# Fitting a helical minibinder to VapC5

The site on ribonuclease VapC5 from Mycobacterium tuberculosis poses a mixed chemical problem. A patch of hydrophobic side chains lies among polar loops bearing both acidic and basic residues, so a binder meets nonpolar surface, exposed backbone and charges within a short distance.

Target sequence: MSTTPAAGVLDTSVFIATESGRQLDEALIPDRVATTVVTLAELRVGVLAAATTDIRAQRLATLESVADMETLPVDDDAARMWARLRIHLAESGRRVRINDLWIAAVAASRALPVITQDDDFAALDGAASVEIIRV

Starting design, an 83-residue minibinder: MSAAREEFERLAARYERKMEGLGPAGKLEALQEMLPKVKAILRRLAERYKAGEETPQDAIDHGIIVFNKLVIISEIQRLEAQQ

The two are predicted to dock like this:
């Protein structure tokens, strides 16, 4: 038996799944969603780094749609969580990319799961307050 | 374009017309009505995938429809916050 959580934080991988060709398990995505300013930053990098005009246009359209979504800030609570998670990783000898750690910290500070296709978040398995839903 | 994508595009066009001229409450109601219909399209695509019947075009269109579902969910949230 499984239940979909009431709400969740979508990371960058969910929004660019079409570009990657990886199919999402969309049934696991809750009906209340947010993203983070970190994801918006990553999407903006993607626009600026686009190799062709067609890819740039596609990525800009994605960014514009995501920018209209509820977007959680990196606030003081997220910073405290980030520090805790950073120490957890050091103690367990694991690594997470810095932007993914911020996304996890923002989500965990709000008691929300991270909803992601990115295996990078697996390094946080077992960390207190962190829930990861692979889609 | 797959059959699922064509169905989604017809659905989206119908609801876009329905929402023309509506205020926030009317748009919220329309999107809340639309969302389960989008979910039904996606469920049927998932059934095709499980049955081994998914074409490459089905996979591409699935991602597009999922992204649009996320946009609909986000808009519902935004309109609810305005109420």
């Amino acid at each position: 038996m499984s239940t979909t959580p009431a709400a969740g934080v979508l990371d960058t991988s969910v929004f660019i799944a079409t570009e990657s060709g990886r199919q999402l398990d969309e049934a696991l995505i809750p009906d209340r969603v947010a993203t983070t300013v970190v994801t918006l930053a990553e999407l903006r990098v993607g626009v600026l780094a686009a190799a062709t005009t067609d890819i740039r246009a596609q990525r800009l359209a994605t960014l514009e749609s995501v920018a209209d979504m509820e977007t959680l800030p990196v606030d003081d609570d997220a910073a405290r969580m980030w520090a805790r998670l950073r120490i957890h990783l050091a103690e367990s000898g694991r690594r997470v990319r810095i932007n993914d750690l911020w996304i996890a910290a923002v989500a965990a500070s709000r008691a929300l799961p991270v909803i992601t296709q990115d295996d990078d978040f697996a390094a946080l398995d077992g960390a207190a307050s962190v829930e990861i839903i692979r889609v | 374009m797959s059959a699922a994508r064509e169905e989604f595009e017809r659905l989206a066009a119908r609801y876009e017309r329905k929402m023309e001229g509506l205020g926030p409450a009317g748009k919220l109601e329309a999107l809340q009505e639309m969302l389960p219909k989008v979910k039904a399209i996606l469920r049927r695509l998932a059934e095709r995938y499980k049955a081994g019947e998914e074409t490459p075009q089905d996979a591409i269109d699935h991602g597009i429809i999922v992204f649009n579902k996320l946009v609909i969910i986000s808009e519902i949230q935004r309109l609810e916050a305005q109420q």

All structures and outcomes here are computed predictions, plausible but not verified by measurement.

At the start, binder helix 3 supplies most of the interface. Its V66, F67 and L70 cover the hydrophobic patch, which includes target L10, F15, L24 and I29. Around them, binder K69 and E80 form salt bridges with target E26 and R32, while K39 on binder helix 2 pairs with target D31. Each step modifies the running best, initially this design.

## Step 1: G63H

G63H, in binder helix 3, is predicted to be tolerated, with no gain over the running best. Glycine only grazes target T18, whereas histidine lies against target A17, T18, R22 and Q23 and hydrogen bonds to the R22 backbone. However, binder Y49 and H62 stop packing against target Q23, and binder F67 loses target V66. The larger side chain seems to trade old contacts for new ones, and glycine stays.

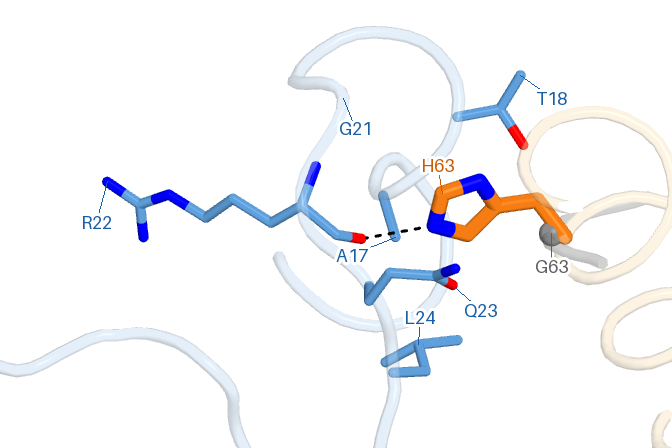
G63H beside target A17, T18 and G21 to L24, with the old residue in gray, the new side chain in orange and the target's residues in blue. In every panel, a dashed line is a polar contact in that particular model; the discussion ignores those that don't recur across predictions.

## Step 2: K39R and I73K

With K39R in helix 2 and I73K in helix 3, the design scores far below the running best. Both original residues meet target D31, the lysine through a salt bridge and the isoleucine through packing. The variant cannot be placed reliably on the target, so its contacts are unknown and neither replacement can be singled out. Extra positive charge near an aspartate evidently guarantees nothing, and both are dropped.

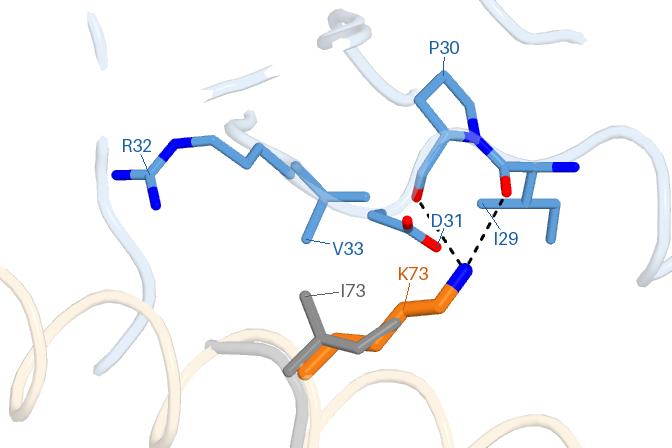
I73K with the target stretch from I29 to V33.

## Step 3: E54R and V71I

Together, E54R in the loop before helix 3 and V71I within that helix are predicted to be advantageous. Arginine keeps the glutamate's hydrogen bond to target Q23 and also lies against that residue. Valine hardly reaches target S65 and M69, while isoleucine, one carbon larger, rests on S65. Either gain in packing may contribute, and both replacements enter the running best.

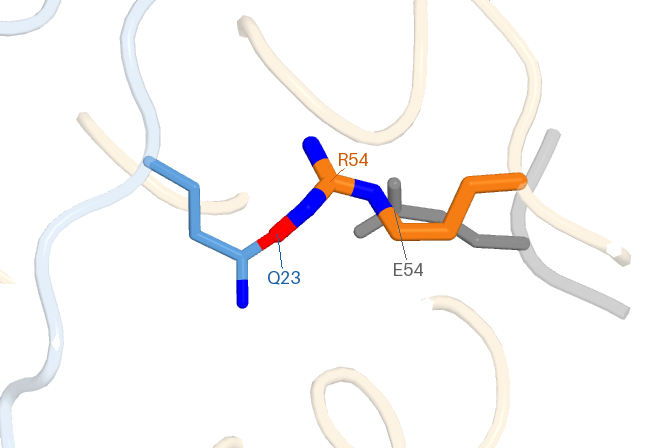
E54R next to target Q23.

## Step 4: E47A

Replacing E47 in helix 2 with alanine makes little predicted difference. Neither residue holds a lasting contact with the target. Elsewhere, the binder G63 backbone gains a hydrogen bond to target T18 and binder Q77 settles against target V33, without net benefit. The running best is unchanged.

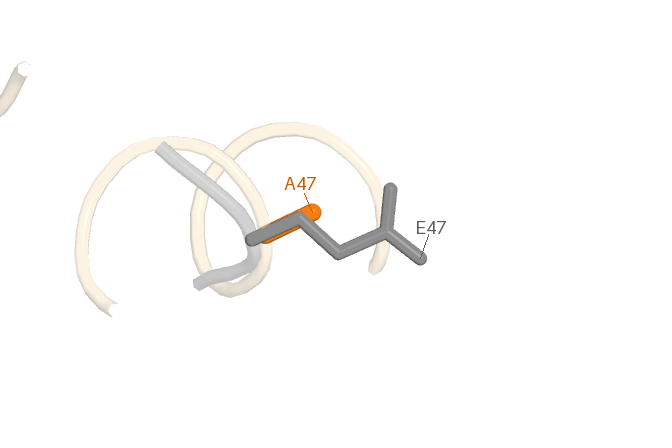
E47A, with no target residue near enough to be drawn.

## Step 5: I73T and Q77N

The helix 3 pair I73T and Q77N scores below the running best. Threonine retains the isoleucine's packing against target D31 and adds a hydrogen bond to its backbone. Asparagine still touches target R32, but bonds to the backbone of target D31 where glutamine reaches that of V33. Binder K69 also loses its bond to the target E26 backbone. The shorter reach at 77 or the cost of stripping water from a hydroxyl at 73 may be responsible. Neither is kept.

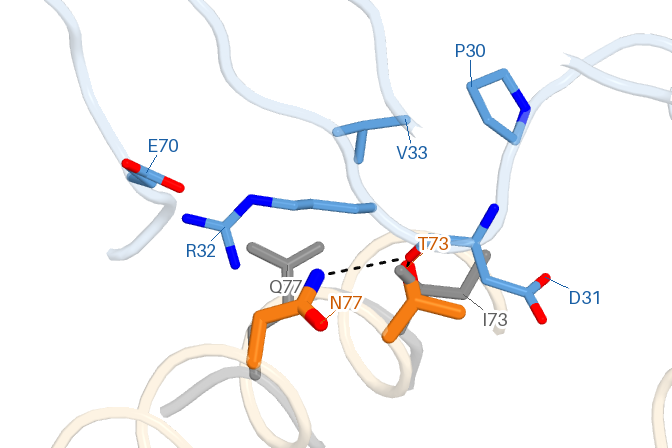
Q77N and I73T with target P30 to V33 and E70.

## Step 6: H62L

In helix 3, H62L is predicted to be tolerated but brings no advantage. Histidine rests against target Q23, which leucine only brushes. Binder V66 and F67 pick up target T18, while binder V66 loses target L24 and binder L70 loses target I29. These shifts appear to balance out, and histidine remains.

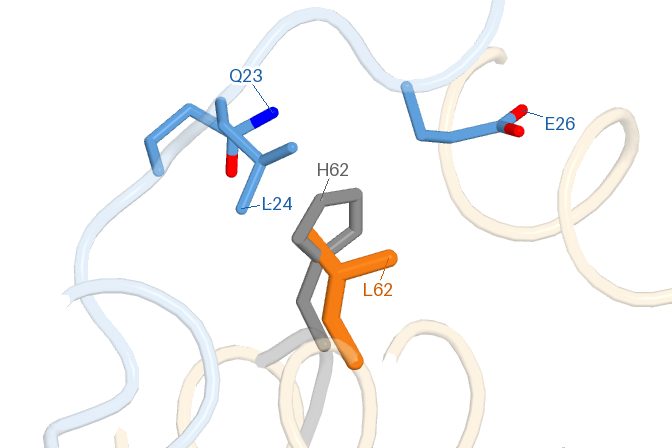
H62L near target Q23, L24 and E26.

## Step 7: L70Y

L70Y, midway along helix 3, is predicted to be severely damaging. Leucine fits against target L10, F15 and I29, at the heart of the hydrophobic patch. With tyrosine, no dependable arrangement of the complex emerges. Its longer, rigid ring and polar hydroxyl probably suit this nonpolar space poorly. Leucine stays.

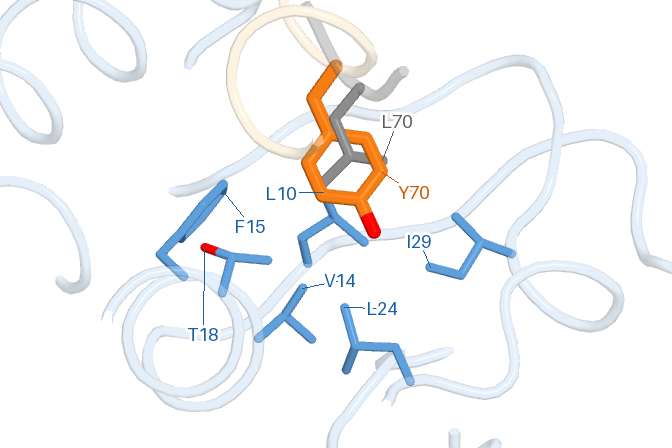
L70Y among target L10, V14, F15, T18, L24 and I29.

## Step 8: R54L and I60L

Combining R54L in the loop with I60L in helix 3 scores about level with the running best. Binder L54 cannot make the arginine's hydrogen bond to target Q23 and scarcely touches it. Binder L60 just reaches target T18, where isoleucine has no lasting contact. Unless the two replacements compensate for each other, the bond from position 54 seems dispensable. Neither is carried forward.

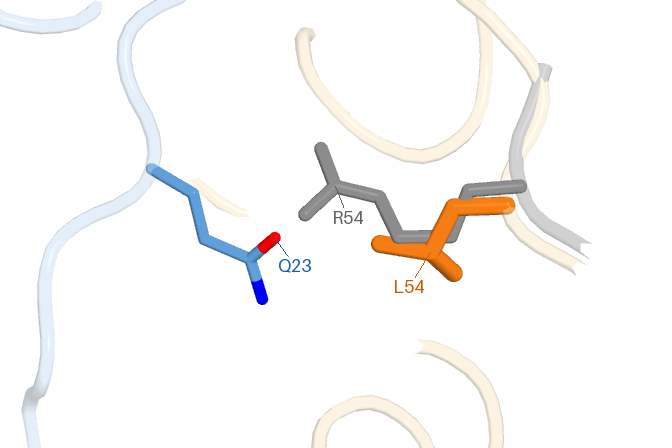
R54L beside target Q23.

## Step 9: I60K

I60K, early in helix 3, scores slightly above the running best. Isoleucine has no stable target partner, and lysine merely grazes target T18. The binder G63 backbone gains a hydrogen bond to that threonine, while binder K69 loses one to the target E26 backbone. These contacts do not clearly explain the small gain. Lysine joins the running best.

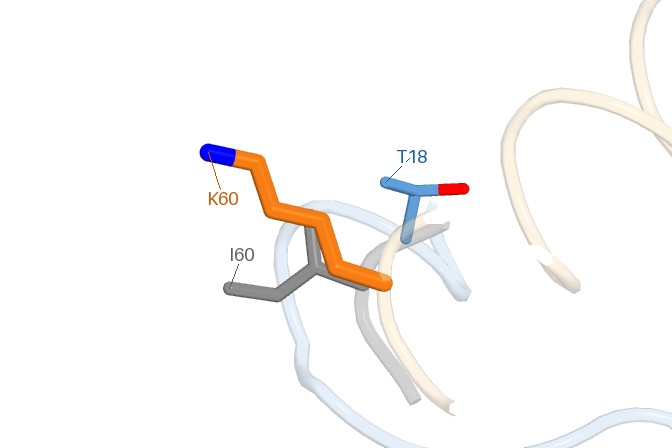
I60K with target T18.

## Step 10: K60H and I73V

K60H and I73V, both in helix 3, are predicted to be tolerated, leaving the design about where it stands. Histidine makes fuller contact with target T18 than lysine does, and valine preserves the isoleucine's packing against target D31. Binder R78 gains contact with target D68, while hydrogen bonds to target T18 and E70 disappear. A smaller nonpolar residue appears acceptable at 73, but the running best keeps K60 and I73.

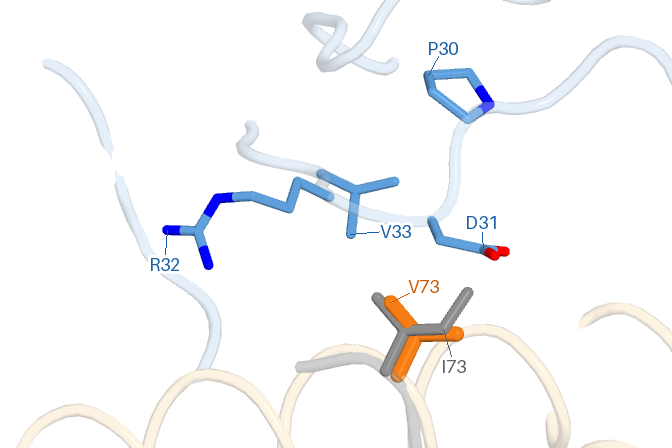
I73V alongside target P30 to V33.

## Step 11: Y49Q and V66Y

A design carrying Y49Q in helix 2 and V66Y in helix 3 scores far below the running best. Glutamine gives up most of the original tyrosine's contact with target Q23. The new ring at 66 keeps the valine's partners, target L24 and E26, and adds I29. Yet binder K39 loses its salt bridge to target D31, and binder L42 leaves target E26. Helix 2 thus appears to loosen, perhaps wedged away by the bulk at 66 or weakened by the loss at 49. Both replacements are discarded.

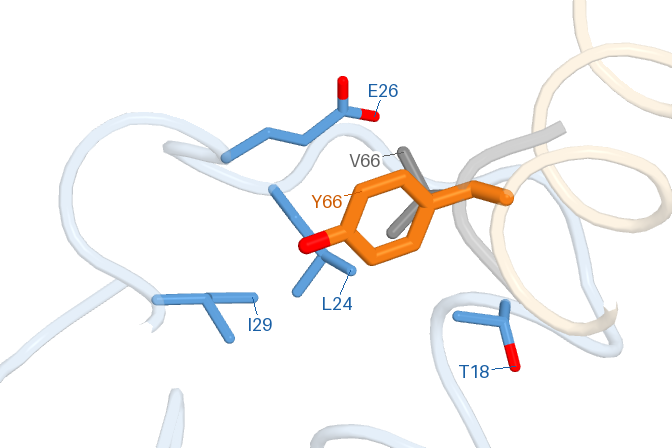
V66Y among target T18, L24, E26 and I29.

## Step 12: R54H

The loop replacement R54H is predicted to be neutral. In the running best, arginine by now only skims target Q23, and histidine makes no consistent target contact. Binder Y49 and H62 gain hydrogen bonds to Q23, while bonds to target T18 and E70 are lost. Position 54 again looks permissive, and arginine is retained.

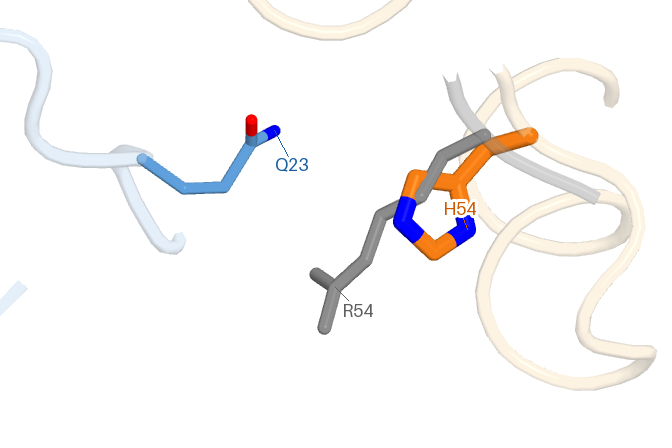
R54H with target Q23.

## Step 13: K37Q

K37Q, in helix 2, is predicted to be advantageous. Neither lysine nor glutamine steadily touches the target, so the effect is presumably indirect. On helix 3, binder V66 and F67 gain packing against target T18, and binder K69 recovers its hydrogen bond to the target E26 backbone. Some packing against target Q23 and L24 is lost, as is a hydrogen bond to T18. The helix may sit a little differently, though the contacts do not show why. Q37 is carried forward.

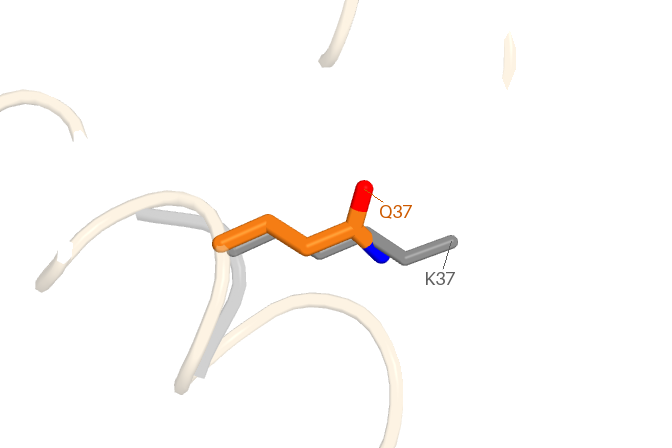
K37Q, with no target residue within drawing distance.

## Step 14: Y49N, G63T and I71Q

Y49N in helix 2, together with G63T and I71Q in helix 3, is predicted to be damaging. Asparagine exchanges the tyrosine's packing against target Q23 for a hydrogen bond. Threonine meets target A17 and T18, where glycine only brushes T18. Glutamine keeps the isoleucine's contact with target S65 and bonds to its backbone. Meanwhile, binder V66 and F67 lose target T18, and F67 also loses target T62. The new polar contacts may not repay that disturbance of the central packing, although no single replacement can be blamed. All are dropped.

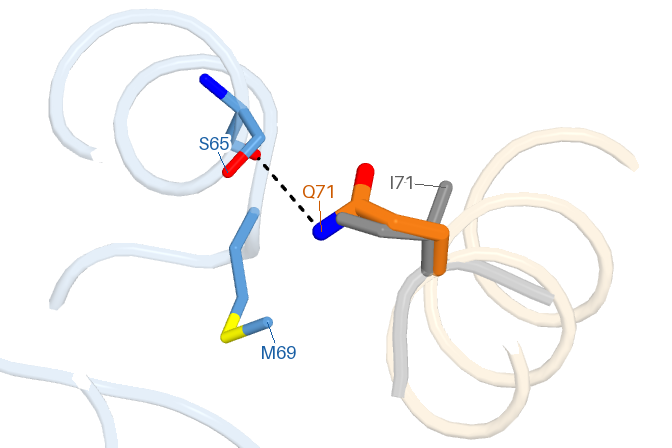
I71Q near target S65 and M69.

## Step 15: E47A, E53K and R78K

With E47A in helix 2, E53K in the loop and R78K in helix 3, the design scores slightly above the running best. Positions 47 and 53 have no lasting target contact before or after. Lysine at 78 forms a salt bridge with target D68, where arginine has no stable partner, although binder E75 now sits close to that same negative charge.

The bridge is a plausible contributor, given that E47A alone is neutral in step 4. The binder's more positive net charge could also matter. All three replacements are kept.

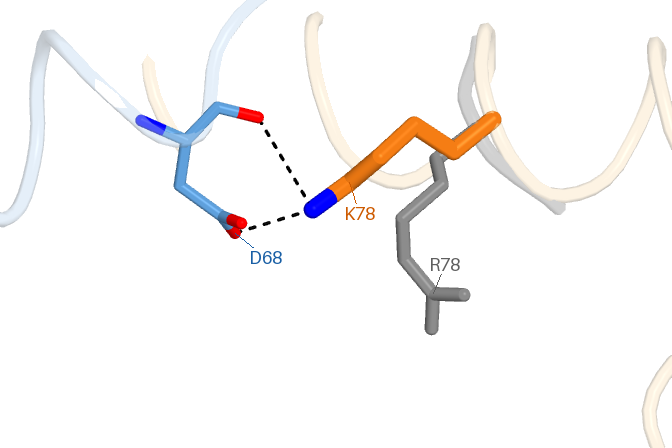
R78K beside target D68.

## Step 16: L42K

In helix 2, L42K is predicted to be strongly damaging. Leucine lies against target E26, and lysine both preserves that contact and adds a salt bridge. Nearby packing is rearranged: binder Y49, H62 and V66 lose target Q23, L24 and T18, respectively, while binder A59 and I64 pick up Q23 and T18. Target E26 already pairs with binder K69, so another lysine may cost more in lost hydration and packing than its bridge returns. Leucine is retained.

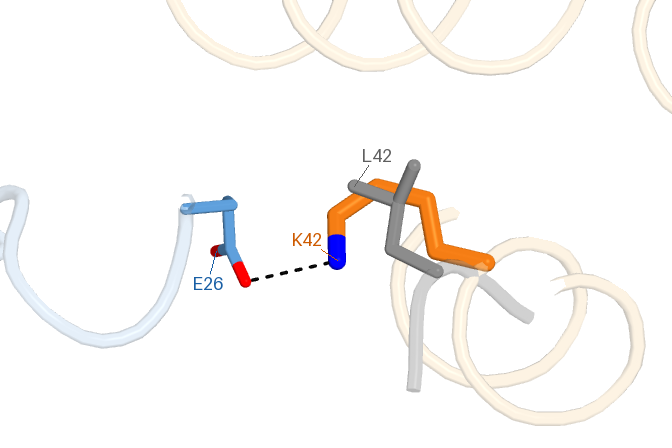
L42K next to target E26.

## The resulting design

The overall best is the design from step 15, carrying K37Q, E47A, E53K, E54R, I60K, V71I and R78K. It scores far above the starting design, and its interface is predicted with confidence.

Final sequence: MSAAREEFERLAARYERKMEGLGPAGKLEALQEMLPQVKAILRRLAARYKAGKRTPQDAKDHGIIVFNKLIIISEIQKLEAQQ

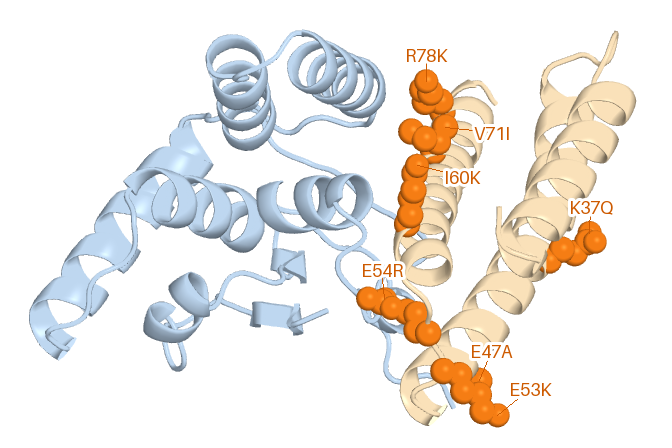
The whole final complex, with the target in pale blue, the binder in pale orange and the side chains that differ from the start as orange spheres.

## What this target wants from a binder

The predictions favor a closely fitted hydrophobic face on helix 3. Binder V66 covers target T18, L24 and E26, binder F67 spreads over target F15 and nearby helical residues, and binder L70 meets target L10, F15 and I29. Compact aliphatic side chains appear to suit 66 and 70, since both designs with tyrosine at one of them fare very poorly. F67 is never varied, so the case for its ring rests on contacts alone. Binder L42, Y49, I71 and an isoleucine or valine at 73 extend this packing.

Around that face, the favored design matches charges: binder K39 with target D31, K69 with target E26, K78 with target D68, and E80 with target R32. Binder Q77 has the length to reach the target V33 backbone. Binder positions 54, 60 and 62 accept varied side chains, and position 37 suggests that gains can also come from outside the interface.

The predictions argue against crowding the hydrophobic center or placing a lysine at 42. They also suggest caution with polar or charged residues at 73 and smaller ones at 49, though those occur only alongside other replacements. A new hydrogen bond or salt bridge is not expected to help much here if it unsettles the packing around it.